# A minibinder for 3-aminobutyryl-CoA ammonia lyase

The binder covers an exposed strand edge and a neighboring helix on 3-aminobutyryl-CoA ammonia lyase from the Terrabacteria group. All structures and binding effects described here are computed rather than measured.

Target sequence: MPSLIRVRMSAHDAHYGGNLVDGARVLQLFGDVCTEICIRNDGDEGLFRAYRDIEFLAPVYAGDYLEVRGELTRVGRTSRDILLTAHKVIAADYEQGDSCARVLDEPVLVCKATGICVVTADRQKRSG

Starting binder, 64 residues: SDERFRRKKEILLKWAKNFAKSFNEAFGTDYVLEKAEYFLEKDGSVTAIFYYKPNGLIVVVKYK

Backbone model:
Amino acid sequence: MPSLIRVRMSAHDAHYGGNLVDGARVLQLFGDVCTEICIRNDGDEGLFRAYRDIEFLAPVYAGDYLEVRGELTRVGRTSRDILLTAHKVIAADYEQGDSCARVLDEPVLVCKATGICVVTADRQKRSG
Amino acid sequence: SDERFRRKKEILLKWAKNFAKSFNEAFGTDYVLEKAEYFLEKDGSVTAIFYYKPNGLIVVVKYK
Repeated sequence: MPSLIRVRMSAHDAHYGGNLVDGARVLQLFGDVCTEICIRNDGDEGLFRAYRDIEFLAPVYAGDYLEVRGELTRVGRTSRDILLTAHKVIAADYEQGDSCARVLDEPVLVCKATGICVVTADRQKRSG
Repeated sequence: SDERFRRKKEILLKWAKNFAKSFNEAFGTDYVLEKAEYFLEKDGSVTAIFYYKPNGLIVVVKYK
């Protein structure tokens, strides 16, 4: 049950100096992906419970475009484990100009985590 | 050098505190940084492992 969101990092996401985007913003996007996966699997948005194994592997700047992906990796009675990755696919290019950006030949992995979401038994819909 | 390692640790510690603040606001949690471990890599980059309470959230950050 894959999910994909493509998002441009705005200046308001980067209020921590040097146009650097807050890691928590990336985790909010992971949350949106987790919600979609719970909807596709269970017919319910579920509830975020925790992240496990969070790694921030490269910086993210305002003007970058991220592709945020999730894949359901385990289904328990109520818990869902979701592998979450964020890749930079377009990078802001401040050396060339304030509004310049470059489409990357190879996406750069910037964040990964395992999301744990819960859908209680009474909220689980029977899939068709 | 030791000074570059020290500077990177200071940057990473500030990042970890700001991350918790932002994460708590976004997700309605109350994580507080409990412990940090720092490793200087051969290429001069620093890997940090941050441990947050409650519930033992672990965040790994690779800086440069």

The binder's first helix lays Trp15, Phe19, Phe23 and Phe27 across a patch that includes target Leu27, Phe48, Tyr51 and Phe56. Its third strand forms backbone hydrogen bonds with target Ile54 and Phe56. Each step edits the baseline, the best binder so far.

## The hydrophobic patch and its rim

Step 1. Would asparagine in place of Ala26, valine in place of Leu57 and methionine in place of Val59 set this binder back?

Prediction: Yes, binding worsens. In the baseline, Ala26 meets target Gln28, Leu57 grazes target Tyr51 and Ile54, and Val59 rests on target Ile54 and Phe56. The variant cannot be placed reliably, so its contacts are unknown.

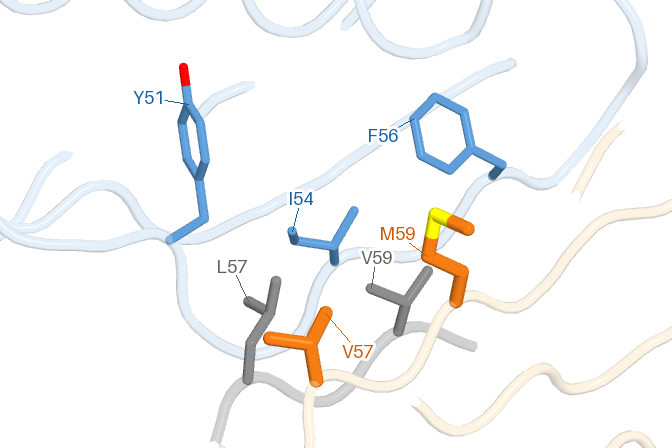
Methionine in place of Val59 and valine in place of Leu57, with old side chains gray, new ones orange, and target Tyr51, Ile54 and Phe56 blue. In every panel, a dashed line is a polar contact in that particular model; the text counts only contacts that most of the models share.

Step 2. Does methionine in place of Val59, alone, impair binding?

Prediction: Yes, binding is impaired. Compact, strand-favoring valine may fit target Ile54 and Phe56 better in this baseline, though methionine's own placement is uncertain.

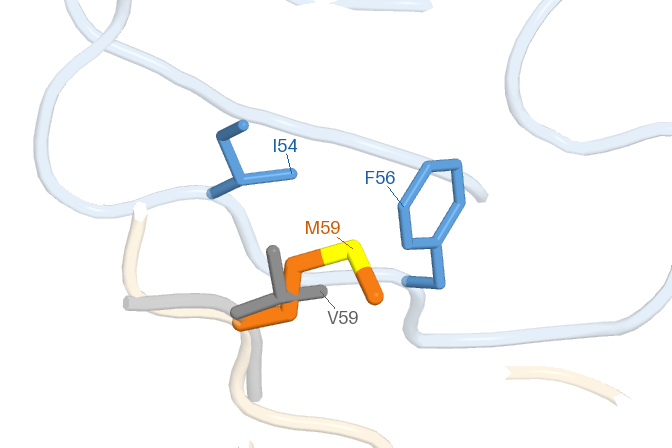
Methionine in place of Val59, overlaid on the earlier pose beside target Ile54 and Phe56.

Step 3. Is tyrosine in place of Phe27 likely to strengthen binding?

Prediction: No, it probably weakens it. Phe27 nestles among target Leu27, Gln28, Phe48 and Tyr51. Tyrosine yields no dependable pose, perhaps because its hydroxyl is costly to bury there.

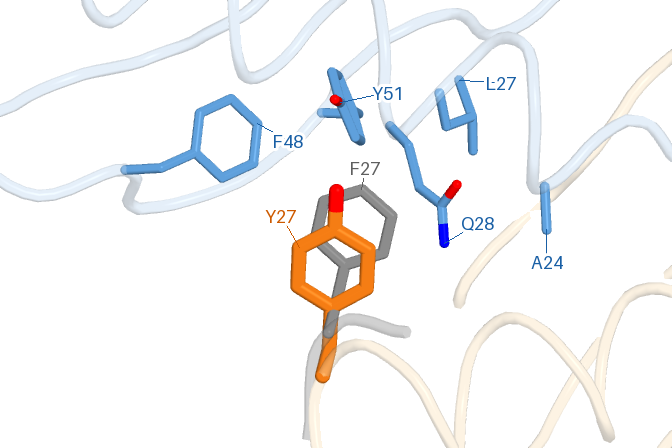
Tyrosine in place of Phe27, near target Leu27, Gln28, Phe48 and Tyr51.

Step 4. Would valine in place of Phe27, leucine in place of Val60 and tyrosine in place of Lys62 be a step backward?

Prediction: Yes, binding worsens. The edits remove the Phe27 ring and alter residues whose backbones pair with the target strand. With the new pose unsettled, either could be responsible.

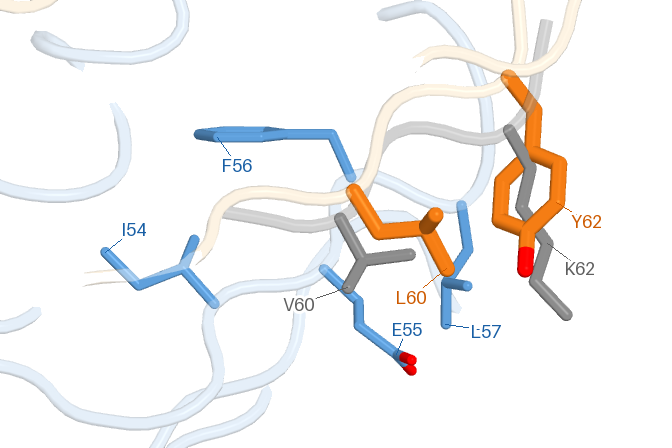
Leucine in place of Val60 and tyrosine in place of Lys62, along target Ile54 to Leu57.

Step 5. Do glycine in place of Ser22, tyrosine in place of Phe27, isoleucine in place of Val61 and glutamate in place of Lys62 impair binding?

Prediction: Yes, binding is impaired. No clear pose emerges. Glycine cannot keep serine's side-chain hydrogen bonding near target Asp22, and the tyrosine is already unfavorable alone.

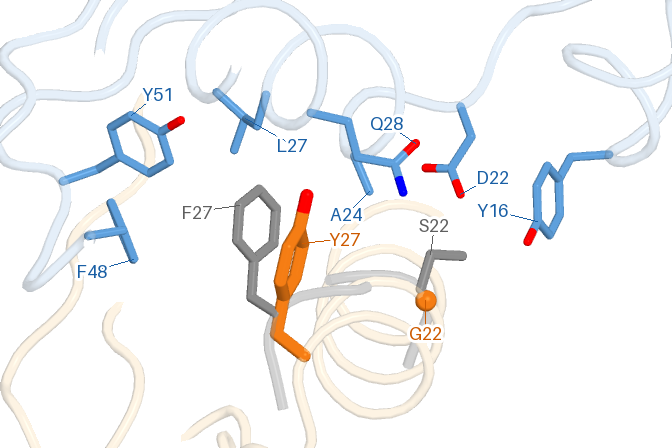
Tyrosine in place of Phe27 and glycine in place of Ser22, overlaid on the earlier pose near target Asp22, Leu27 and Phe48.

Step 6. Are tryptophan in place of Ser22, leucine in place of Phe27 and histidine in place of Leu57 likely to strengthen binding?

Prediction: No, they probably weaken it. A bulky ring replaces the serine that hydrogen-bonds to target Asp22, and leucine may underfill the space Phe27 occupies. The new contacts are unresolved.

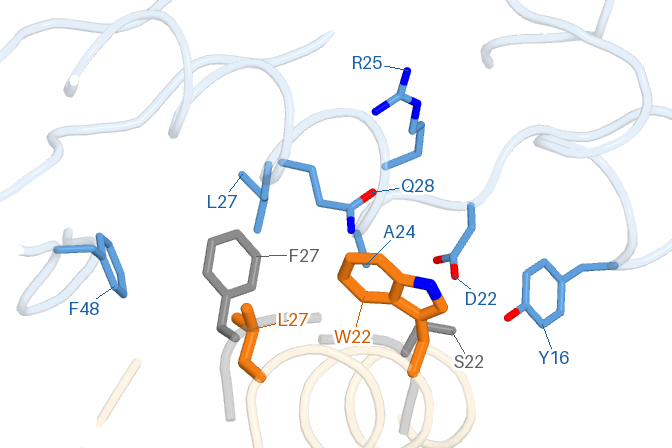
Leucine in place of Phe27 and tryptophan in place of Ser22, overlaid on the earlier pose near target Tyr16, Asp22 and Leu27.

## The strand edge

Step 7. Would arginine in place of Val60 be a step backward?

Prediction: No, a step forward. Like valine, arginine touches target Glu55 and bonds through its backbone to target Ile54 and Phe56. These unchanged contacts do not explain the gain, though positive charge may suit the acidic target Asp53 and Glu55. Arg60 joins the baseline.

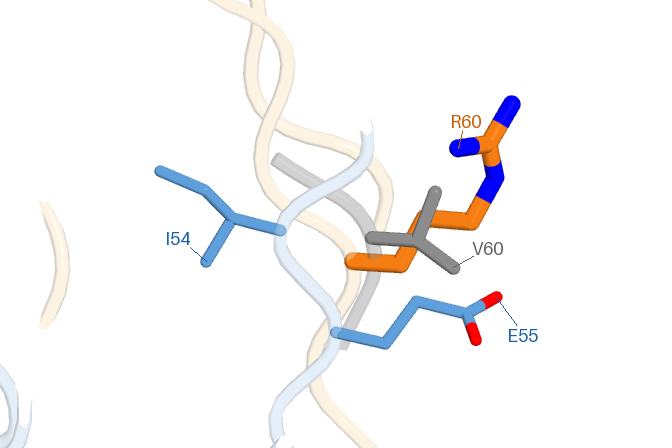
Arginine in place of Val60, beside target Ile54 and Glu55.

Step 8. Do glutamate in place of Lys8, lysine in place of Glu25, aspartate in place of Pro54 and tryptophan in place of Leu57 impair binding?

Prediction: No, they improve it greatly. Where leucine only brushes the target, Trp57 lies against target Arg49 and Ala50. The binder shifts: Arg60 gains a salt bridge to target Asp53, Val59 reaches target Tyr51, and Val61 reaches target Ile54. Meanwhile Asn18 leaves target Tyr16, and Phe19 leaves target Gly23 and Ala24.

Tryptophan's broad ring is a plausible cause, since the other edited residues make no lasting target contact, but it is not tested alone. All four edits carry forward.

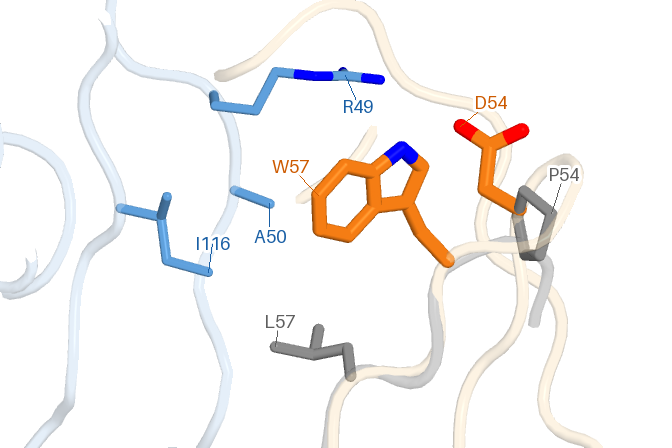
Tryptophan in place of Leu57 and aspartate in place of Pro54, with the old binder overlaid on the new pose near target Arg49, Ala50 and Ile116.

Step 9. Are lysine in place of Ser22, leucine in place of Ala26 and glycine in place of Lys62 likely to strengthen binding?

Prediction: No, they probably weaken it sharply. Baseline Lys62 now pairs with the backbone of target Ile54 and Phe56 and leans on target Glu55. Flexible glycine may loosen that pairing, though no trustworthy pose confirms this.

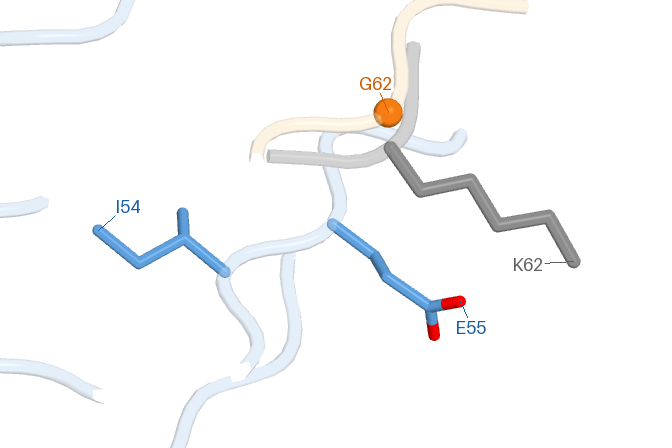
Glycine in place of Lys62, beside target Ile54 and Glu55.

Step 10. Would phenylalanine in place of Tyr31, threonine in place of Ile58 and glutamate in place of Lys62 set the binder back?

Prediction: Yes, binding worsens greatly. Tyr31 and Ile58 only skim the target, while Glu62 would bring negative charge beside target Glu55. Repulsion is plausible, but the variant's position is uncertain.

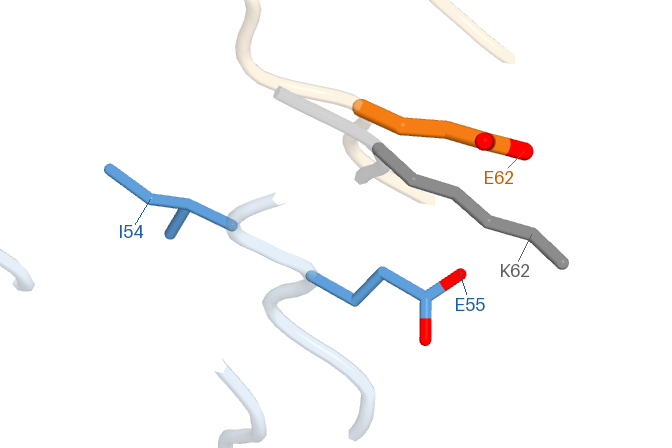
Glutamate in place of Lys62, beside target Ile54 and Glu55.

## The target loop, aromatic core and paired strand

Step 11. Do aspartate in place of Ser22, glutamate in place of Trp57 and methionine in place of Val59 impair binding?

Prediction: No, they improve it. Binder Asp22 trades serine's hydrogen bond with target Asp22 for a hydrogen bond and packing with target Tyr16, although the two aspartates sit close. Glu57 replaces tryptophan's packing with a salt bridge to target Arg49. Met59 keeps target Ile54 but loses target Tyr51, and binder Asn18 and Phe19 regain their lost contacts.

All three edits enter the baseline. Methionine, unfavorable in step 2, may suit the shifted pose or simply be outweighed by its companions.

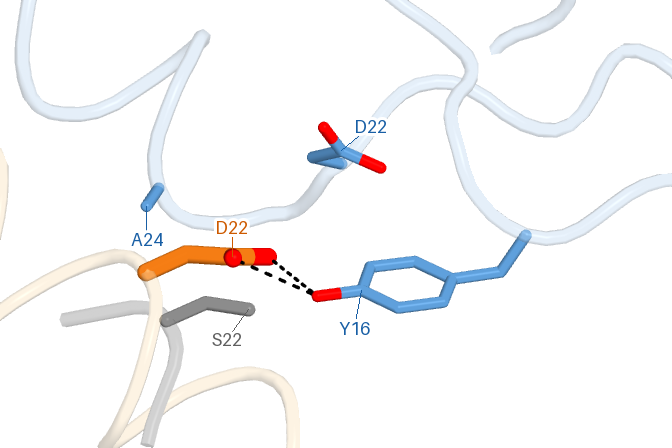
Aspartate in place of Ser22, near target Tyr16, Asp22 and Ala24.

Step 12. Are tryptophan in place of Asn18, valine in place of Phe23, methionine in place of Lys62 and leucine in place of Tyr63 likely to strengthen binding?

Prediction: No, they probably weaken it severely. Phe23 reaches target Leu27, Phe48 and Tyr51, whereas valine meets only target Ala24, which binder Phe19 now loses. The other edited positions keep their partners, suggesting that a hollowed core is to blame.

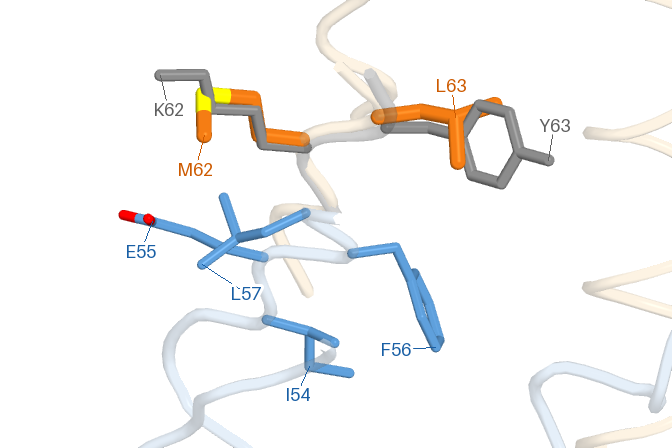
Methionine in place of Lys62 and leucine in place of Tyr63, along target Ile54 to Leu57.

Step 13. Would methionine in place of Phe27, isoleucine in place of Met59 and threonine in place of Val61 be a step backward?

Prediction: Yes, a large one. The Phe27 ring disappears, and threonine brings a hydroxyl to where valine meets the nonpolar target Ile54 and Phe56. Both may hurt, but no reliable pose is found.

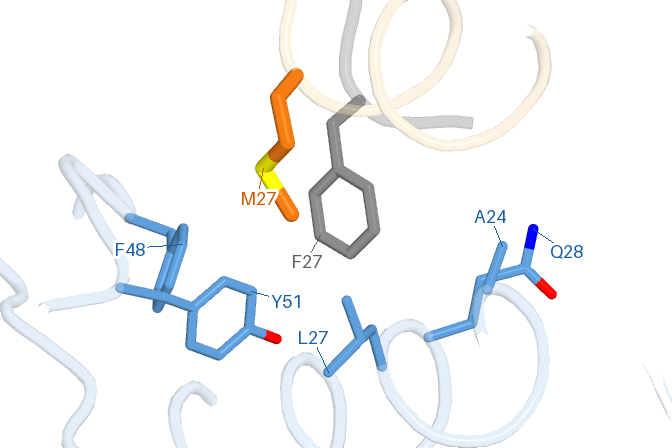
Methionine in place of Phe27, near target Leu27, Gln28, Phe48 and Tyr51.

Step 14. Do phenylalanine in place of Asn18, serine in place of Phe23, glutamine in place of Phe27 and tryptophan in place of Tyr63 impair binding?

Prediction: Yes, severely. Polar side chains replace both rings covering target Leu27, Phe48 and Tyr51, which probably explains why the binder finds no convincing seat.

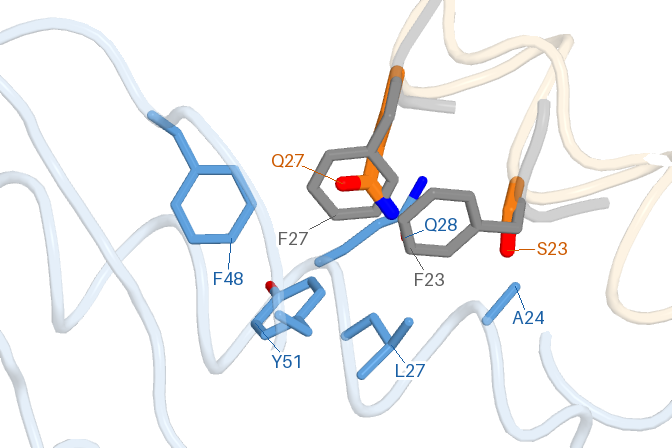
Glutamine in place of Phe27 and serine in place of Phe23, near target Leu27, Phe48 and Tyr51.

Step 15. Is leucine in place of Phe19 likely to strengthen binding?

Prediction: No, it is probably neutral. Leucine loses target Leu27 but still covers target Gly23, Ala24 and Phe56, so a smaller hydrophobic group seems sufficient. The baseline keeps Phe19.

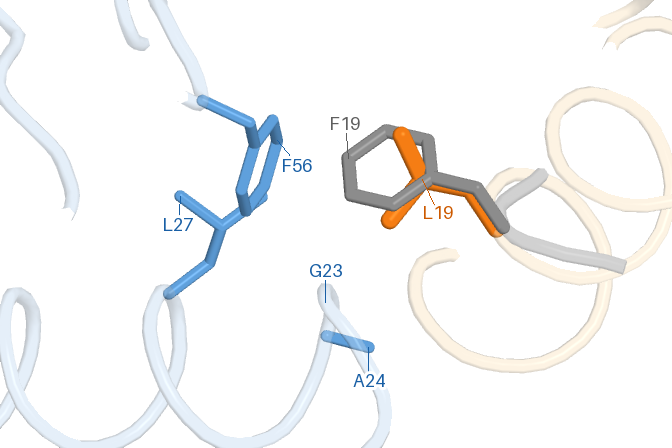
Leucine in place of Phe19, near target Gly23, Ala24, Leu27 and Phe56.

Step 16. Would lysine in place of Glu8, alanine in place of Ile11, serine in place of Asp22 and serine in place of Thr47 set the binder back?

Prediction: Yes, binding worsens. Ser22 bonds to target Asp22 again but gives up target Tyr16, and a new salt bridge from Lys62 to target Glu55 does not rescue the design. Losing the tyrosine contact may matter most, though the other edits, which lack stable target contacts, could affect the fold.

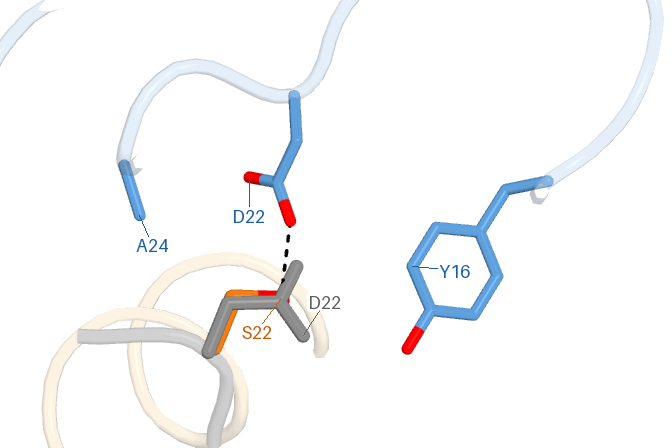
Serine in place of binder Asp22, near target Tyr16, Asp22 and Ala24.

Step 17. Does tryptophan in place of Lys62 impair binding?

Prediction: Yes, binding is impaired. Backbone bonds to target Ile54 and Phe56 persist, as does packing against target Glu55, so the contacts offer no explanation. Losing positive charge beside that glutamate may be the cost.

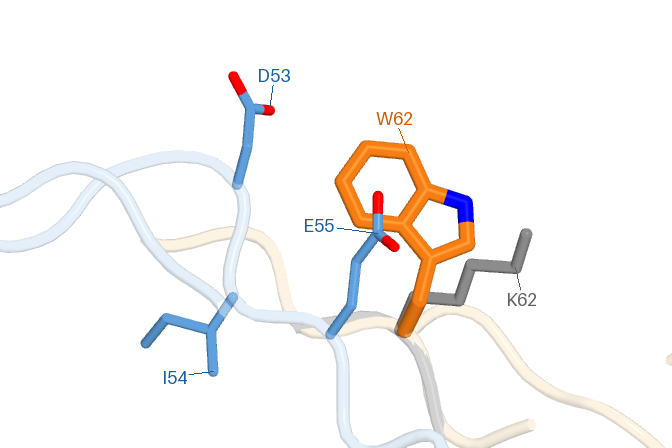
Tryptophan in place of Lys62, beside target Asp53, Ile54 and Glu55.

## The whole interface

The best design comes from step 11 and is predicted to bind far better than the starting binder. It carries Glu8, Asp22, Lys25, Asp54, Glu57, Met59 and Arg60.

Final binder: SDERFRREKEILLKWAKNFAKDFNKAFGTDYVLEKAEYFLEKDGSVTAIFYYKDNGEIMRVKYK

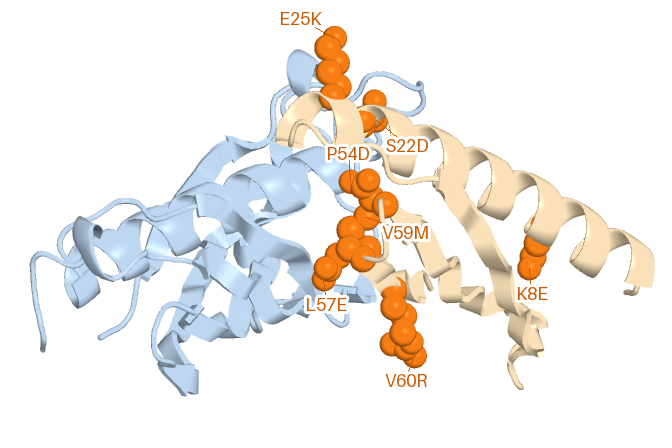
The final complex, with the target pale blue, the binder pale orange and side chains that differ from the start as orange spheres.

What does this target want from a binder?

The predictions favor phenylalanines at binder positions 23 and 27, covering target Leu27, Phe48 and Tyr51. Position 19 accepts phenylalanine or leucine. Alongside, binder residues 60, 62 and 64 pair with the target backbone, while hydrophobic side chains at 15, 59, 61 and 63 cover target Ile54 and Phe56.

At the rim, they favor complementary polar groups: Arg60 by target Asp53, Lys62 by target Glu55, Glu57 by target Arg49, and binder Asp22 by target Tyr16. The last two are supported only by combined edits.

They disfavor replacing Phe27, even with tyrosine, and every variant that shrinks Phe23 or removes the positive charge at binder position 62 is predicted to bind less well.